A phenylalanine on one of the target's helices, with an isoleucine and several glutamates nearby, marked the site that this 63-residue minibinder was modelled against. The target was a bacterial GIY-YIG domain-containing protein, possibly represented by just one of its domains.

Target sequence: MAFVYILKCSDNSYYVGSTINLTQRIEEHNNGIGANYTKKRLPVELVYFEECQSIETAFERERQIHGWSRKKKEALINNLHDKLPSLSKRYT

Starting binder: MSRAELIAAGVEVLERMGELADDRYNAVYNRFLERKRADGATSEPDDDFYVVLYLAMLDVEEQ

Folding the sequences together gives this model.
């Protein structure tokens, strides 16, 4: 059981990653111990996630998404928010 | 390196993959696939994933 996820950074760029523990990984990012990219662009917001069968499957999915244009990443993000309103309403 | 150290190094590689430029990302990913296929299609514990990923990153860095 693993996750591929997208963070929206403070400069409005997107970071795509994979992890077996999504909650812990997001906390690491916002505590400045996640990655050099996100450490320089805090705070970060979880805007998309997808559960995968294994970490290897999540990594394959991450590779696909990593190569996508900003528009294509945003299309994925907006589709999830439409299907999972609790994710989009979490901060309100 | 012990197996635990290899796994920890692989976790760090995975955590850094998202910041790589596309050509670097693809080089590491393709090397990872080559190593996984060479080891046979052993359905692996997550631990083997991390070791193989770390070795793939080292291969790319040696180029």
């Amino acid at each position: 059981m693993a996750f591929v996820y997208i963070l929206k950074c403070s400069d409005n760029s997107y970071y795509v990653g994979s992890t077996i523990n999504l909650t812990q990984r997001i906390e690491e990012h916002n505590n400045g111990i996640g990655a050099n990219y996100t450490k320089k662009r805090l705070p970060v917001e979880l805007v998309y996630f997808e559960e995968c069968q294994s970490i290897e499957t999540a990594f394959e999915r991450e590779r696909q998404i990593h190569g996508w244009s900003r528009k294509k990443k945003e299309a994925l993000i907006n589709n999830l928010h439409d299907k999972l309103p609790s994710l989009s309403k979490r901060y309100t | 390196m012990s197996r635990a150290e290899l796994i920890a190094a692989g976790v760090e590689v995975l955590e850094r993959m998202g910041e790589l430029a596309d050509d670097r990302y693809n080089a590491v990913y393709n090397r990872f696939l080559e190593r996984k296929r060479a080891d046979g299609a052993t359905s692996e514990p997550d631990d083997d994933f991390y070791v193989v990923l770390y070795l793939a990153m080292l291969d790319v860095e040696e180029q």

Every structure and outcome described here was computed, and none was confirmed by experiment.

That phenylalanine, Phe59, met all three binder helices: Leu14 and Met17 from the first, Tyr29 and Phe32 from the second, and Phe49 and Leu53 from the third. Around this nonpolar patch, hydrogen bonds and salt bridges reached target residues including Arg25, Asn36, Glu56 and His66. Each round edited the current lead, the best binder so far, which at first was the starting design.

Round 1 made E19V in the first helix, where Glu19 hydrogen-bonded to the backbone of target Asn36 and Tyr37 and leaned against Tyr37. The model suggested that the edit left affinity far lower than before. The variant could not be placed on the target with confidence, so any explanation was an inference from the earlier structure. Valine has no side-chain oxygen and presumably could not keep those bonds.

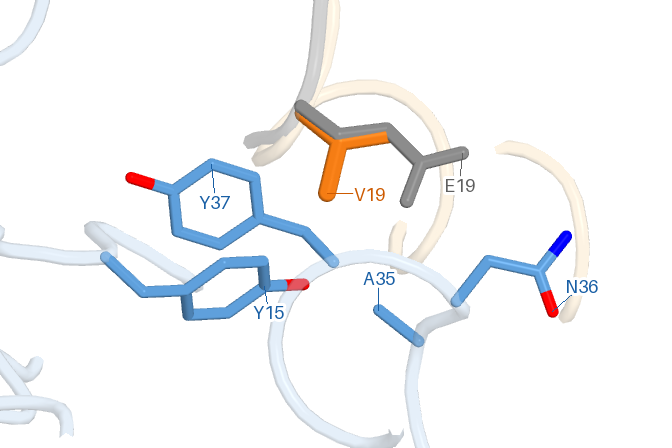
E19V near target Asn36 and Tyr37, with the old side chain gray, the new one orange and target residues blue. Dashes in these pictures mark polar contacts in a single prediction; only those that persist from model to model count as bonds in the text.

Round 2 made F32E in the second helix, where Phe32 lay against target Glu56 and Phe59. Introduced into the current lead, it produced a large loss in predicted binding. No reliable complex emerged. Glutamate probably both removed a nonpolar partner for Phe59 and put a negative charge beside Glu56.

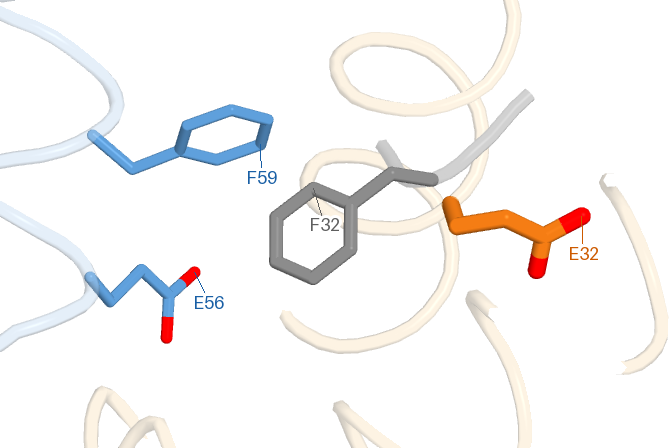
F32E, overlaid on the earlier pose, near target Glu56 and Phe59.

Round 3 combined M17R/F32N/F49M, one edit in each helix. All the old residues touched target Phe59, with Phe32 also reaching Glu56 and Phe49 reaching Ile55 and Glu56. The set was predicted to weaken binding greatly. The binder's placement became uncertain. Charged and polar groups likely suited the nonpolar patch poorly, though no single edit could be blamed.

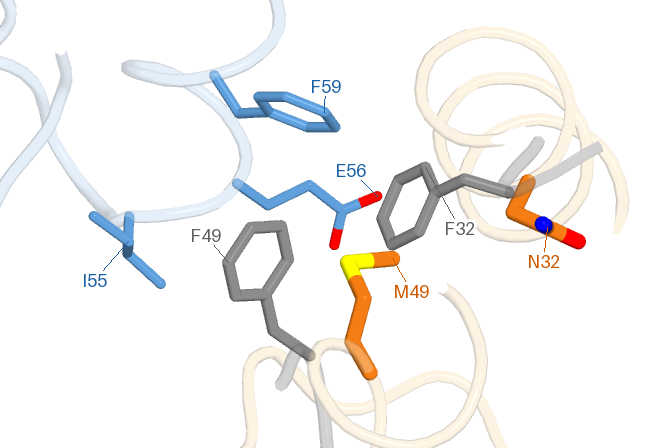
F49M and F32N, overlaid on the earlier pose, near target Ile55, Glu56 and Phe59.

Round 4 tried L14Y/D22L/L53Y. Leu14 rested on target Ser18, Ile55 and Phe59, Asp22 in the second helix hydrogen-bonded to target His66, and Leu53 touched Phe59. The model put affinity far below that of the current lead and offered no dependable arrangement. Leucine could not make aspartate's hydrogen bond, and the tyrosines may have crowded the patch.

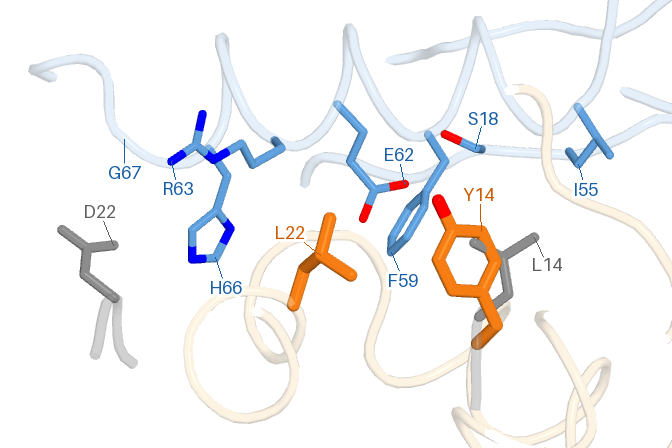
L14Y and D22L, overlaid on the earlier pose, near target Ser18, Phe59 and His66.

Round 5 made G18I in the first helix, where Gly18 only grazed target Tyr15, Val16, Glu62 and His66. The edit produced a large loss in computed binding, and the pose was left unresolved. A glycine with little contact can still matter: here the helix probably passed too close to the target to fit a branched side chain.

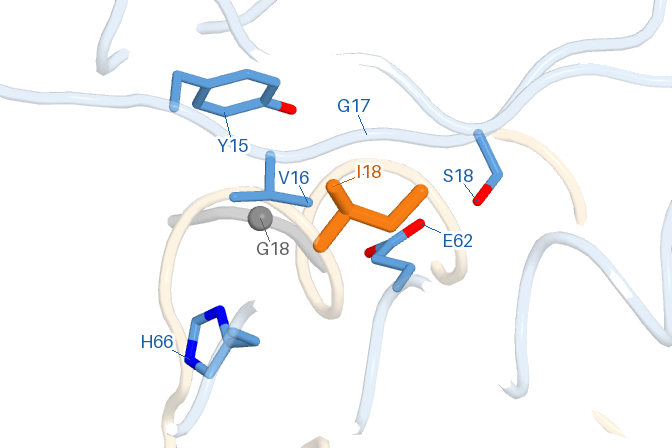
G18I, overlaid on the earlier pose, near target Tyr15, Val16, Glu62 and His66.

Round 6 combined L14Y/D46L/L53R. Both leucines bordered target Phe59, while Asp46 in the third helix lay against target Ile55. Together the edits sharply weakened predicted binding, with no trustworthy structure to inspect. An arginine in the nonpolar patch was one plausible cause, and the tyrosine shared with round 4 was another.

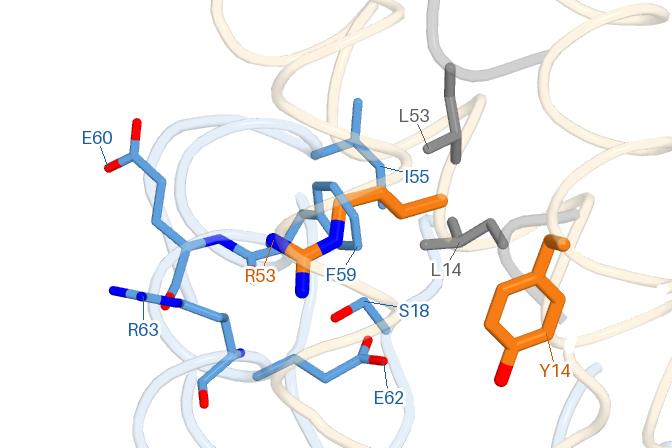
L14Y and L53R, overlaid on the earlier pose, near target Ser18, Ile55 and Phe59.

Round 7 tried E19P/F32N/F49Y. Glu19 bonded to the target backbone at Asn36 and Tyr37, and both phenylalanines met target Glu56 and Phe59. The model suggested much lower affinity and did not settle on a pose. Proline lacks glutamate's hydrogen-bonding side chain and can distort a helix, while the other edits added polarity near Phe59; any of these could have contributed.

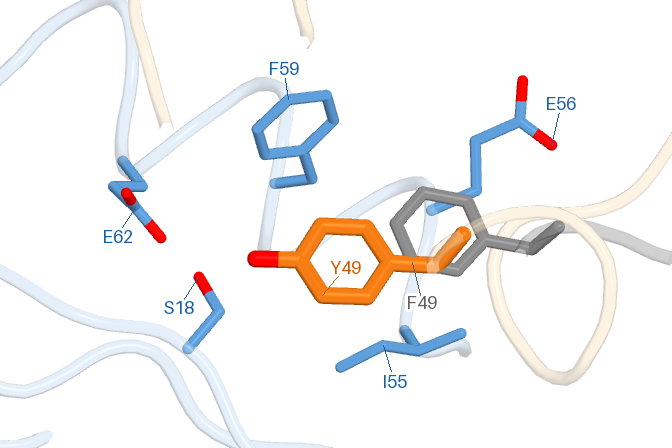
F49Y, overlaid on the earlier pose, near target Ile55, Glu56 and Phe59.

Round 8 made L20Q in the loop after the first helix, where the backbone of Leu20 hydrogen-bonded to target His66. In the current lead, this produced a steep loss in predicted binding, and the docking became unclear. The contact did not explain it, since glutamine has the same backbone. Perhaps leucine helped hold the loop in shape.

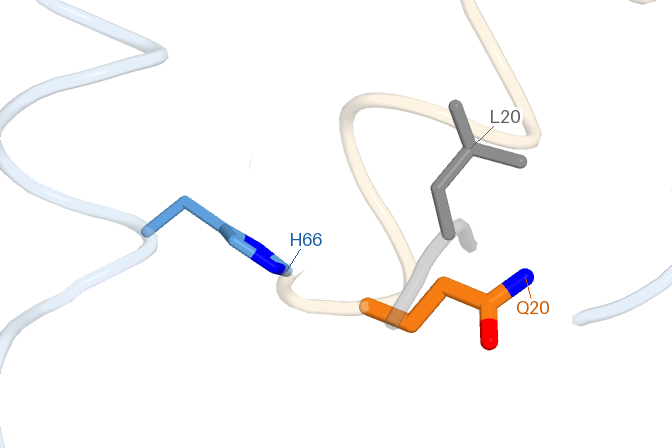
L20Q beside target His66.

Round 9 combined R16E/E19P/L20A around the end of the first helix. Arg16 had no steady partner, Glu19 bonded to target Asn36 and Tyr37, and Leu20 to target His66. The edits were expected to weaken binding severely, and no convincing complex formed. Positions 19 and 20 had each been sensitive alone, so the charge reversal at 16 could not be judged separately.

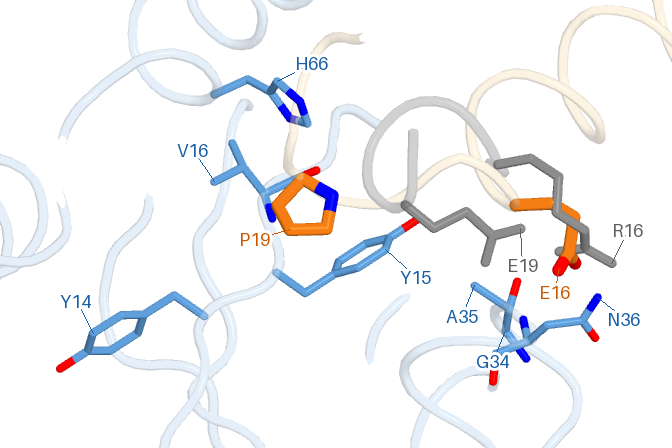
E19P and R16E, overlaid on the earlier pose, near target Gly34, Ala35 and Asn36.

Round 10 tried F32A/F49A/L53M, all at residues surrounding target Phe59. Modelled affinity ended far lower than before, without a well-defined pose. Because the replacements were all nonpolar, the result suggested that size and shape mattered too: alanines would leave gaps where the rings had been.

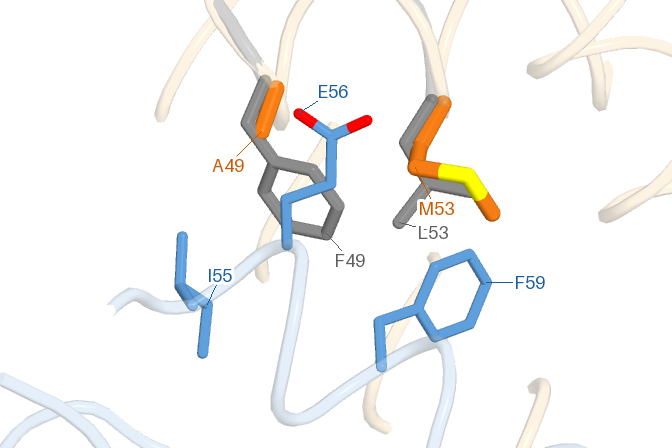
F49A and L53M, overlaid on the earlier pose, near target Ile55, Glu56 and Phe59.

Round 11 combined E15Q/D22T/F49V. Glu15 in the first helix formed a salt bridge with target Arg25, close to the like-charged Glu28. Asp22 bonded to target His66, and Phe49 covered target Ile55, Glu56 and Phe59. The set produced a large predicted loss in binding and no credible placement. Losing the salt bridge or the ring could have accounted for it, as could the change at 22.

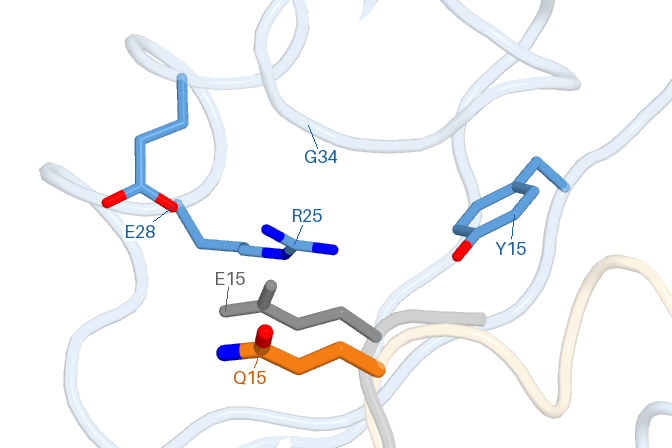
E15Q near target Tyr15, Arg25 and Glu28.

Round 12 made L14F, still in the starting design, where Leu14 touched target Ser18, Ile55 and Phe59. The edit improved predicted binding, and this variant became the current lead. Phe14 kept those partners and added target Thr19, probably by filling more space. Binder Glu15 also bonded to Thr19, and Lys36 settled against target Glu56, while Phe32 left Glu56 and Glu19 lost its bond to target Tyr37.

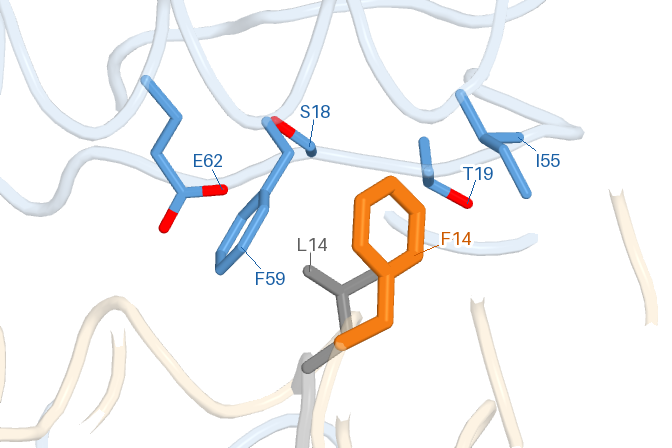
L14F near target Ser18, Thr19, Ile55 and Phe59.

Round 13 tried F14L/E15N/E19D. Phe14 lay between target Thr19 and Phe59, Glu15 engaged target Arg25 and Thr19, and Glu19 bonded to the backbone of target Asn36. The model suggested that affinity stayed about where it was, so the lead was kept. Contact with Thr19 and the Arg25 salt bridge disappeared, but Asp19 nestled against target Ala35 and Asn36 and bonded to the backbone of both Asn36 and Tyr37. Gains and losses may have cancelled.

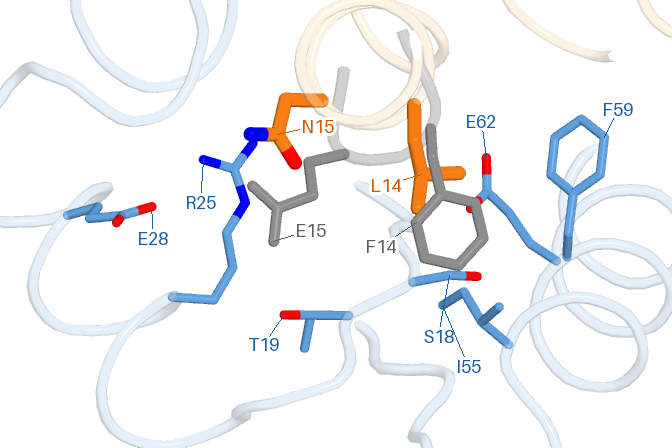
E15N and F14L near target Thr19, Arg25 and Phe59.

Round 14 made E44Y in the loop before the third helix, where Glu44 had no lasting contact with the target. Introduced into the current lead, it produced a loss in predicted binding. The backbone of Tyr44 bonded to target Glu56, but binder Lys36 no longer rested against Glu56, and Leu20 lost its bond to target His66. The new bond apparently did not repay those changes.

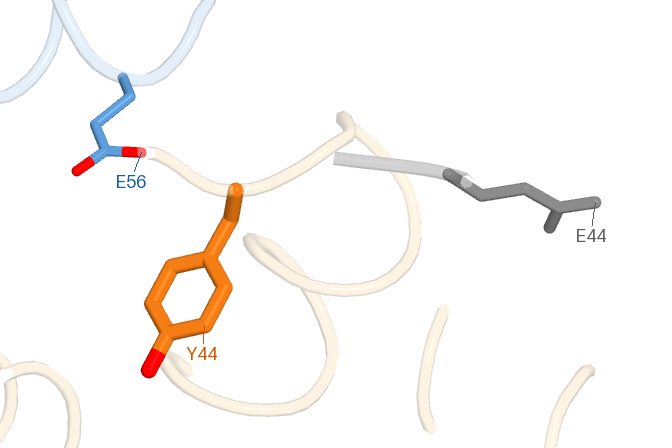
E44Y near target Glu56, with the old binder overlaid on the new pose.

Round 15 made E15N alone, replacing the glutamate that paired with target Arg25 and hydrogen-bonded to Thr19. It greatly weakened predicted binding. Asn15 still touched Arg25 and kept its backbone bonds to target Tyr15 and Arg25, but the salt bridge and Thr19 bond were gone, as were contacts from binder Arg16, Lys36 and Asp46. Glutamate's charge and reach probably mattered, which implied that the other edits in round 13 had compensated.

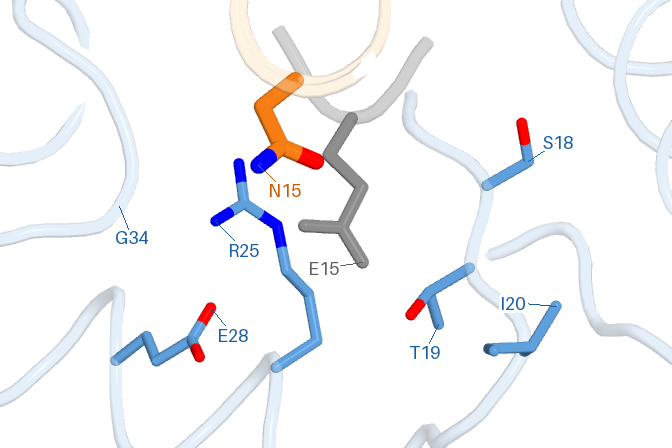
E15N near target Thr19, Arg25 and Glu28.

Round 16 combined F14Y/K36T/F49V. Phe14 and Phe49 both touched target Ile55 and Phe59, and Lys36 in the second helix formed a salt bridge with target Glu56. The model indicated far lower affinity and could not position the binder reliably. A buried hydroxyl at 14, a missing charge at 36 and a smaller side chain at 49 were all possible causes.

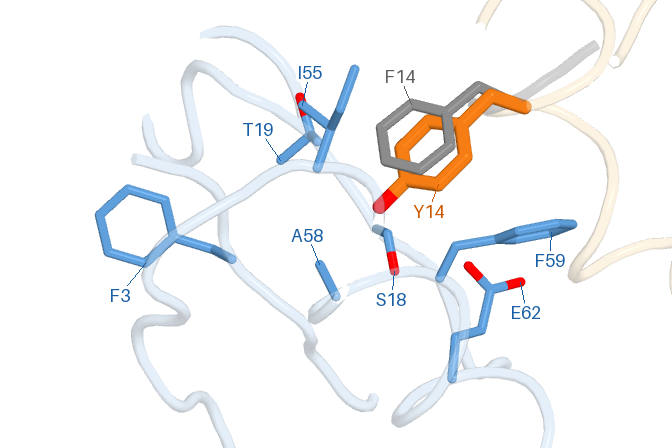
F14Y, overlaid on the earlier pose, near target Ser18, Thr19, Ile55 and Phe59.

Round 17 tried L20S/K36Y/F49I. Leu20 bonded through its backbone to target His66, Lys36 paired with target Glu56, and Phe49 spanned target Ile55, Glu56 and Phe59. The edits produced a heavy loss in computed binding and left the geometry in doubt. The loop, the salt bridge and the aromatic packing may each have suffered.

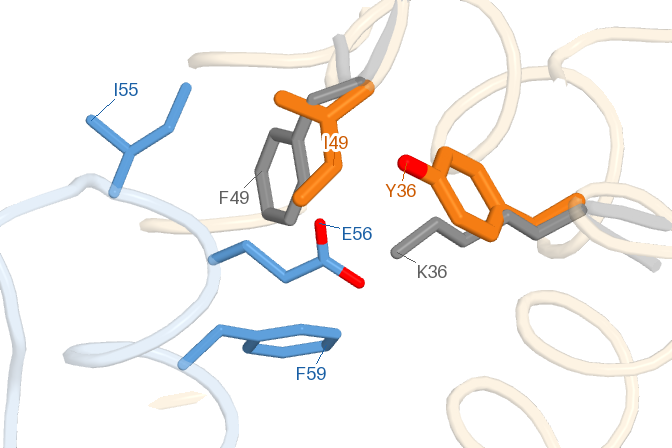
F49I and K36Y, overlaid on the earlier pose, near target Ile55, Glu56 and Phe59.

Round 18 combined F14L/E19D/E44Y. Phe14 touched target Ser18, Thr19, Ile55 and Phe59, Glu19 bonded to the backbone of target Asn36, and Glu44 had no regular partner. The set greatly improved predicted binding and became the current lead.

As in round 13, Asp19 lay against target Ala35 and Asn36 and bonded to the backbone of Asn36 and Tyr37. The Tyr44 backbone bonded to target Glu56, which Phe32 also touched again. Binder Lys36 added a salt bridge to target Glu60, and Asp46 a bond to the backbone of target Ile55. The Thr19 contacts were lost, along with those from Leu20 to target His66 and Tyr29 to Glu60. The shorter aspartate plausibly fitted the target backbone better, but it was never tried alone. Since Leu14 and Tyr44 had each fared worse in single comparisons, the gain could be credited only to the combination.

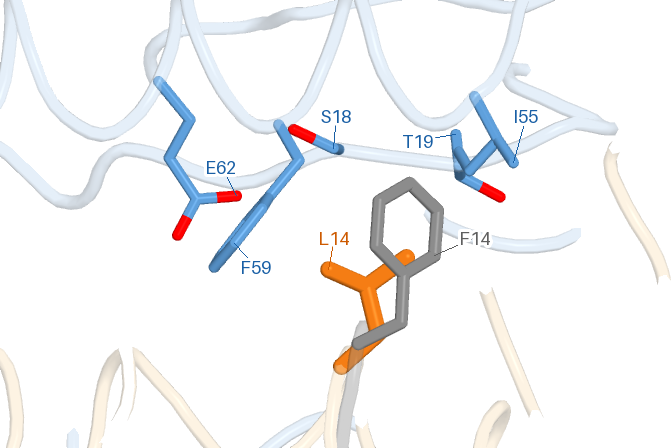
F14L near target Ser18, Thr19, Ile55 and Phe59.

Round 19 made A9R in the first helix, where Ala9 made no steady contact with the target. The model suggested that affinity was essentially unchanged, and the edit was not kept. Arg9 found no target partner either, probably because it lay outside the interface.

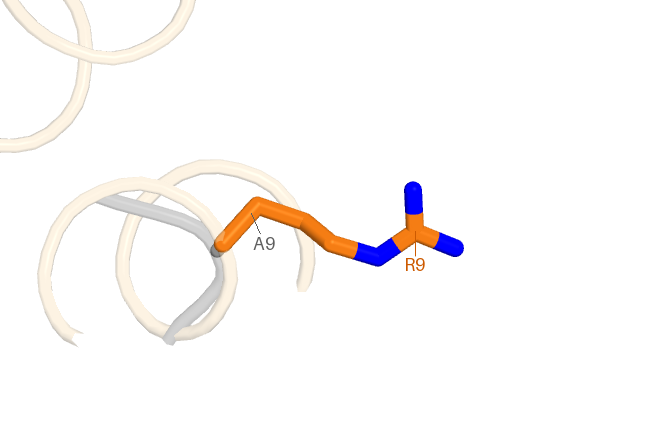
A9R, with no target residue close enough to be drawn.

The best design overall was the lead from round 18, which differed from the start by E19D/E44Y and had far better predicted binding, with a confidently modelled interface.

Final binder: MSRAELIAAGVEVLERMGDLADDRYNAVYNRFLERKRADGATSYPDDDFYVVLYLAMLDVEEQ

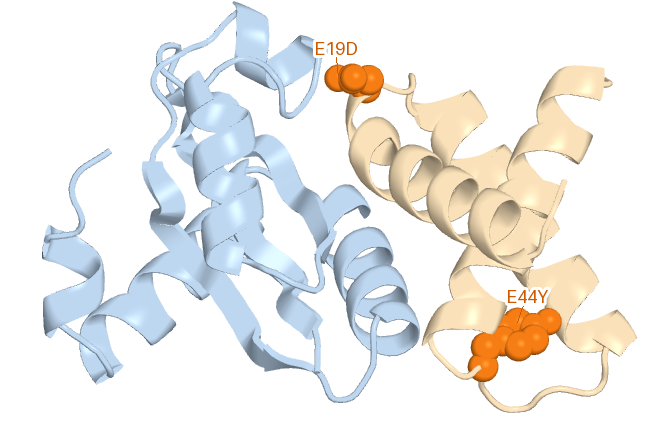
The whole final complex, with the target pale blue, the binder pale orange and the side chains that differ from the start as orange spheres.

The predictions favored a closely fitted nonpolar surface over target Ile55 and Phe59, built from binder Leu14, Met17, Tyr29, Phe49, Tyr50 and Leu53, with Phe32 alongside at target Glu56. Position 14 accepted leucine or phenylalanine. Variants that put charged, polar or smaller side chains into this cluster fared badly, although only F32E showed that in isolation.

Around the cluster, the predictions favored glutamate at 15 facing target Arg25, and a carboxylate at 19 facing the backbone of target Asn36 and Tyr37, best as aspartate in company with Leu14 and Tyr44. The best design also set Lys36 against target Glu56 and Glu60 and Asp46 against the backbone of target Ile55, while Asp22, Tyr25 and Asn26 hydrogen-bonded to target His66, Glu62 and Arg63, respectively. The changes to avoid, by the same predictions, were adding bulk at Gly18, replacing Leu20 with a polar residue, removing the charge at 15 or 19, and stripping the aromatic rings from around target Phe59.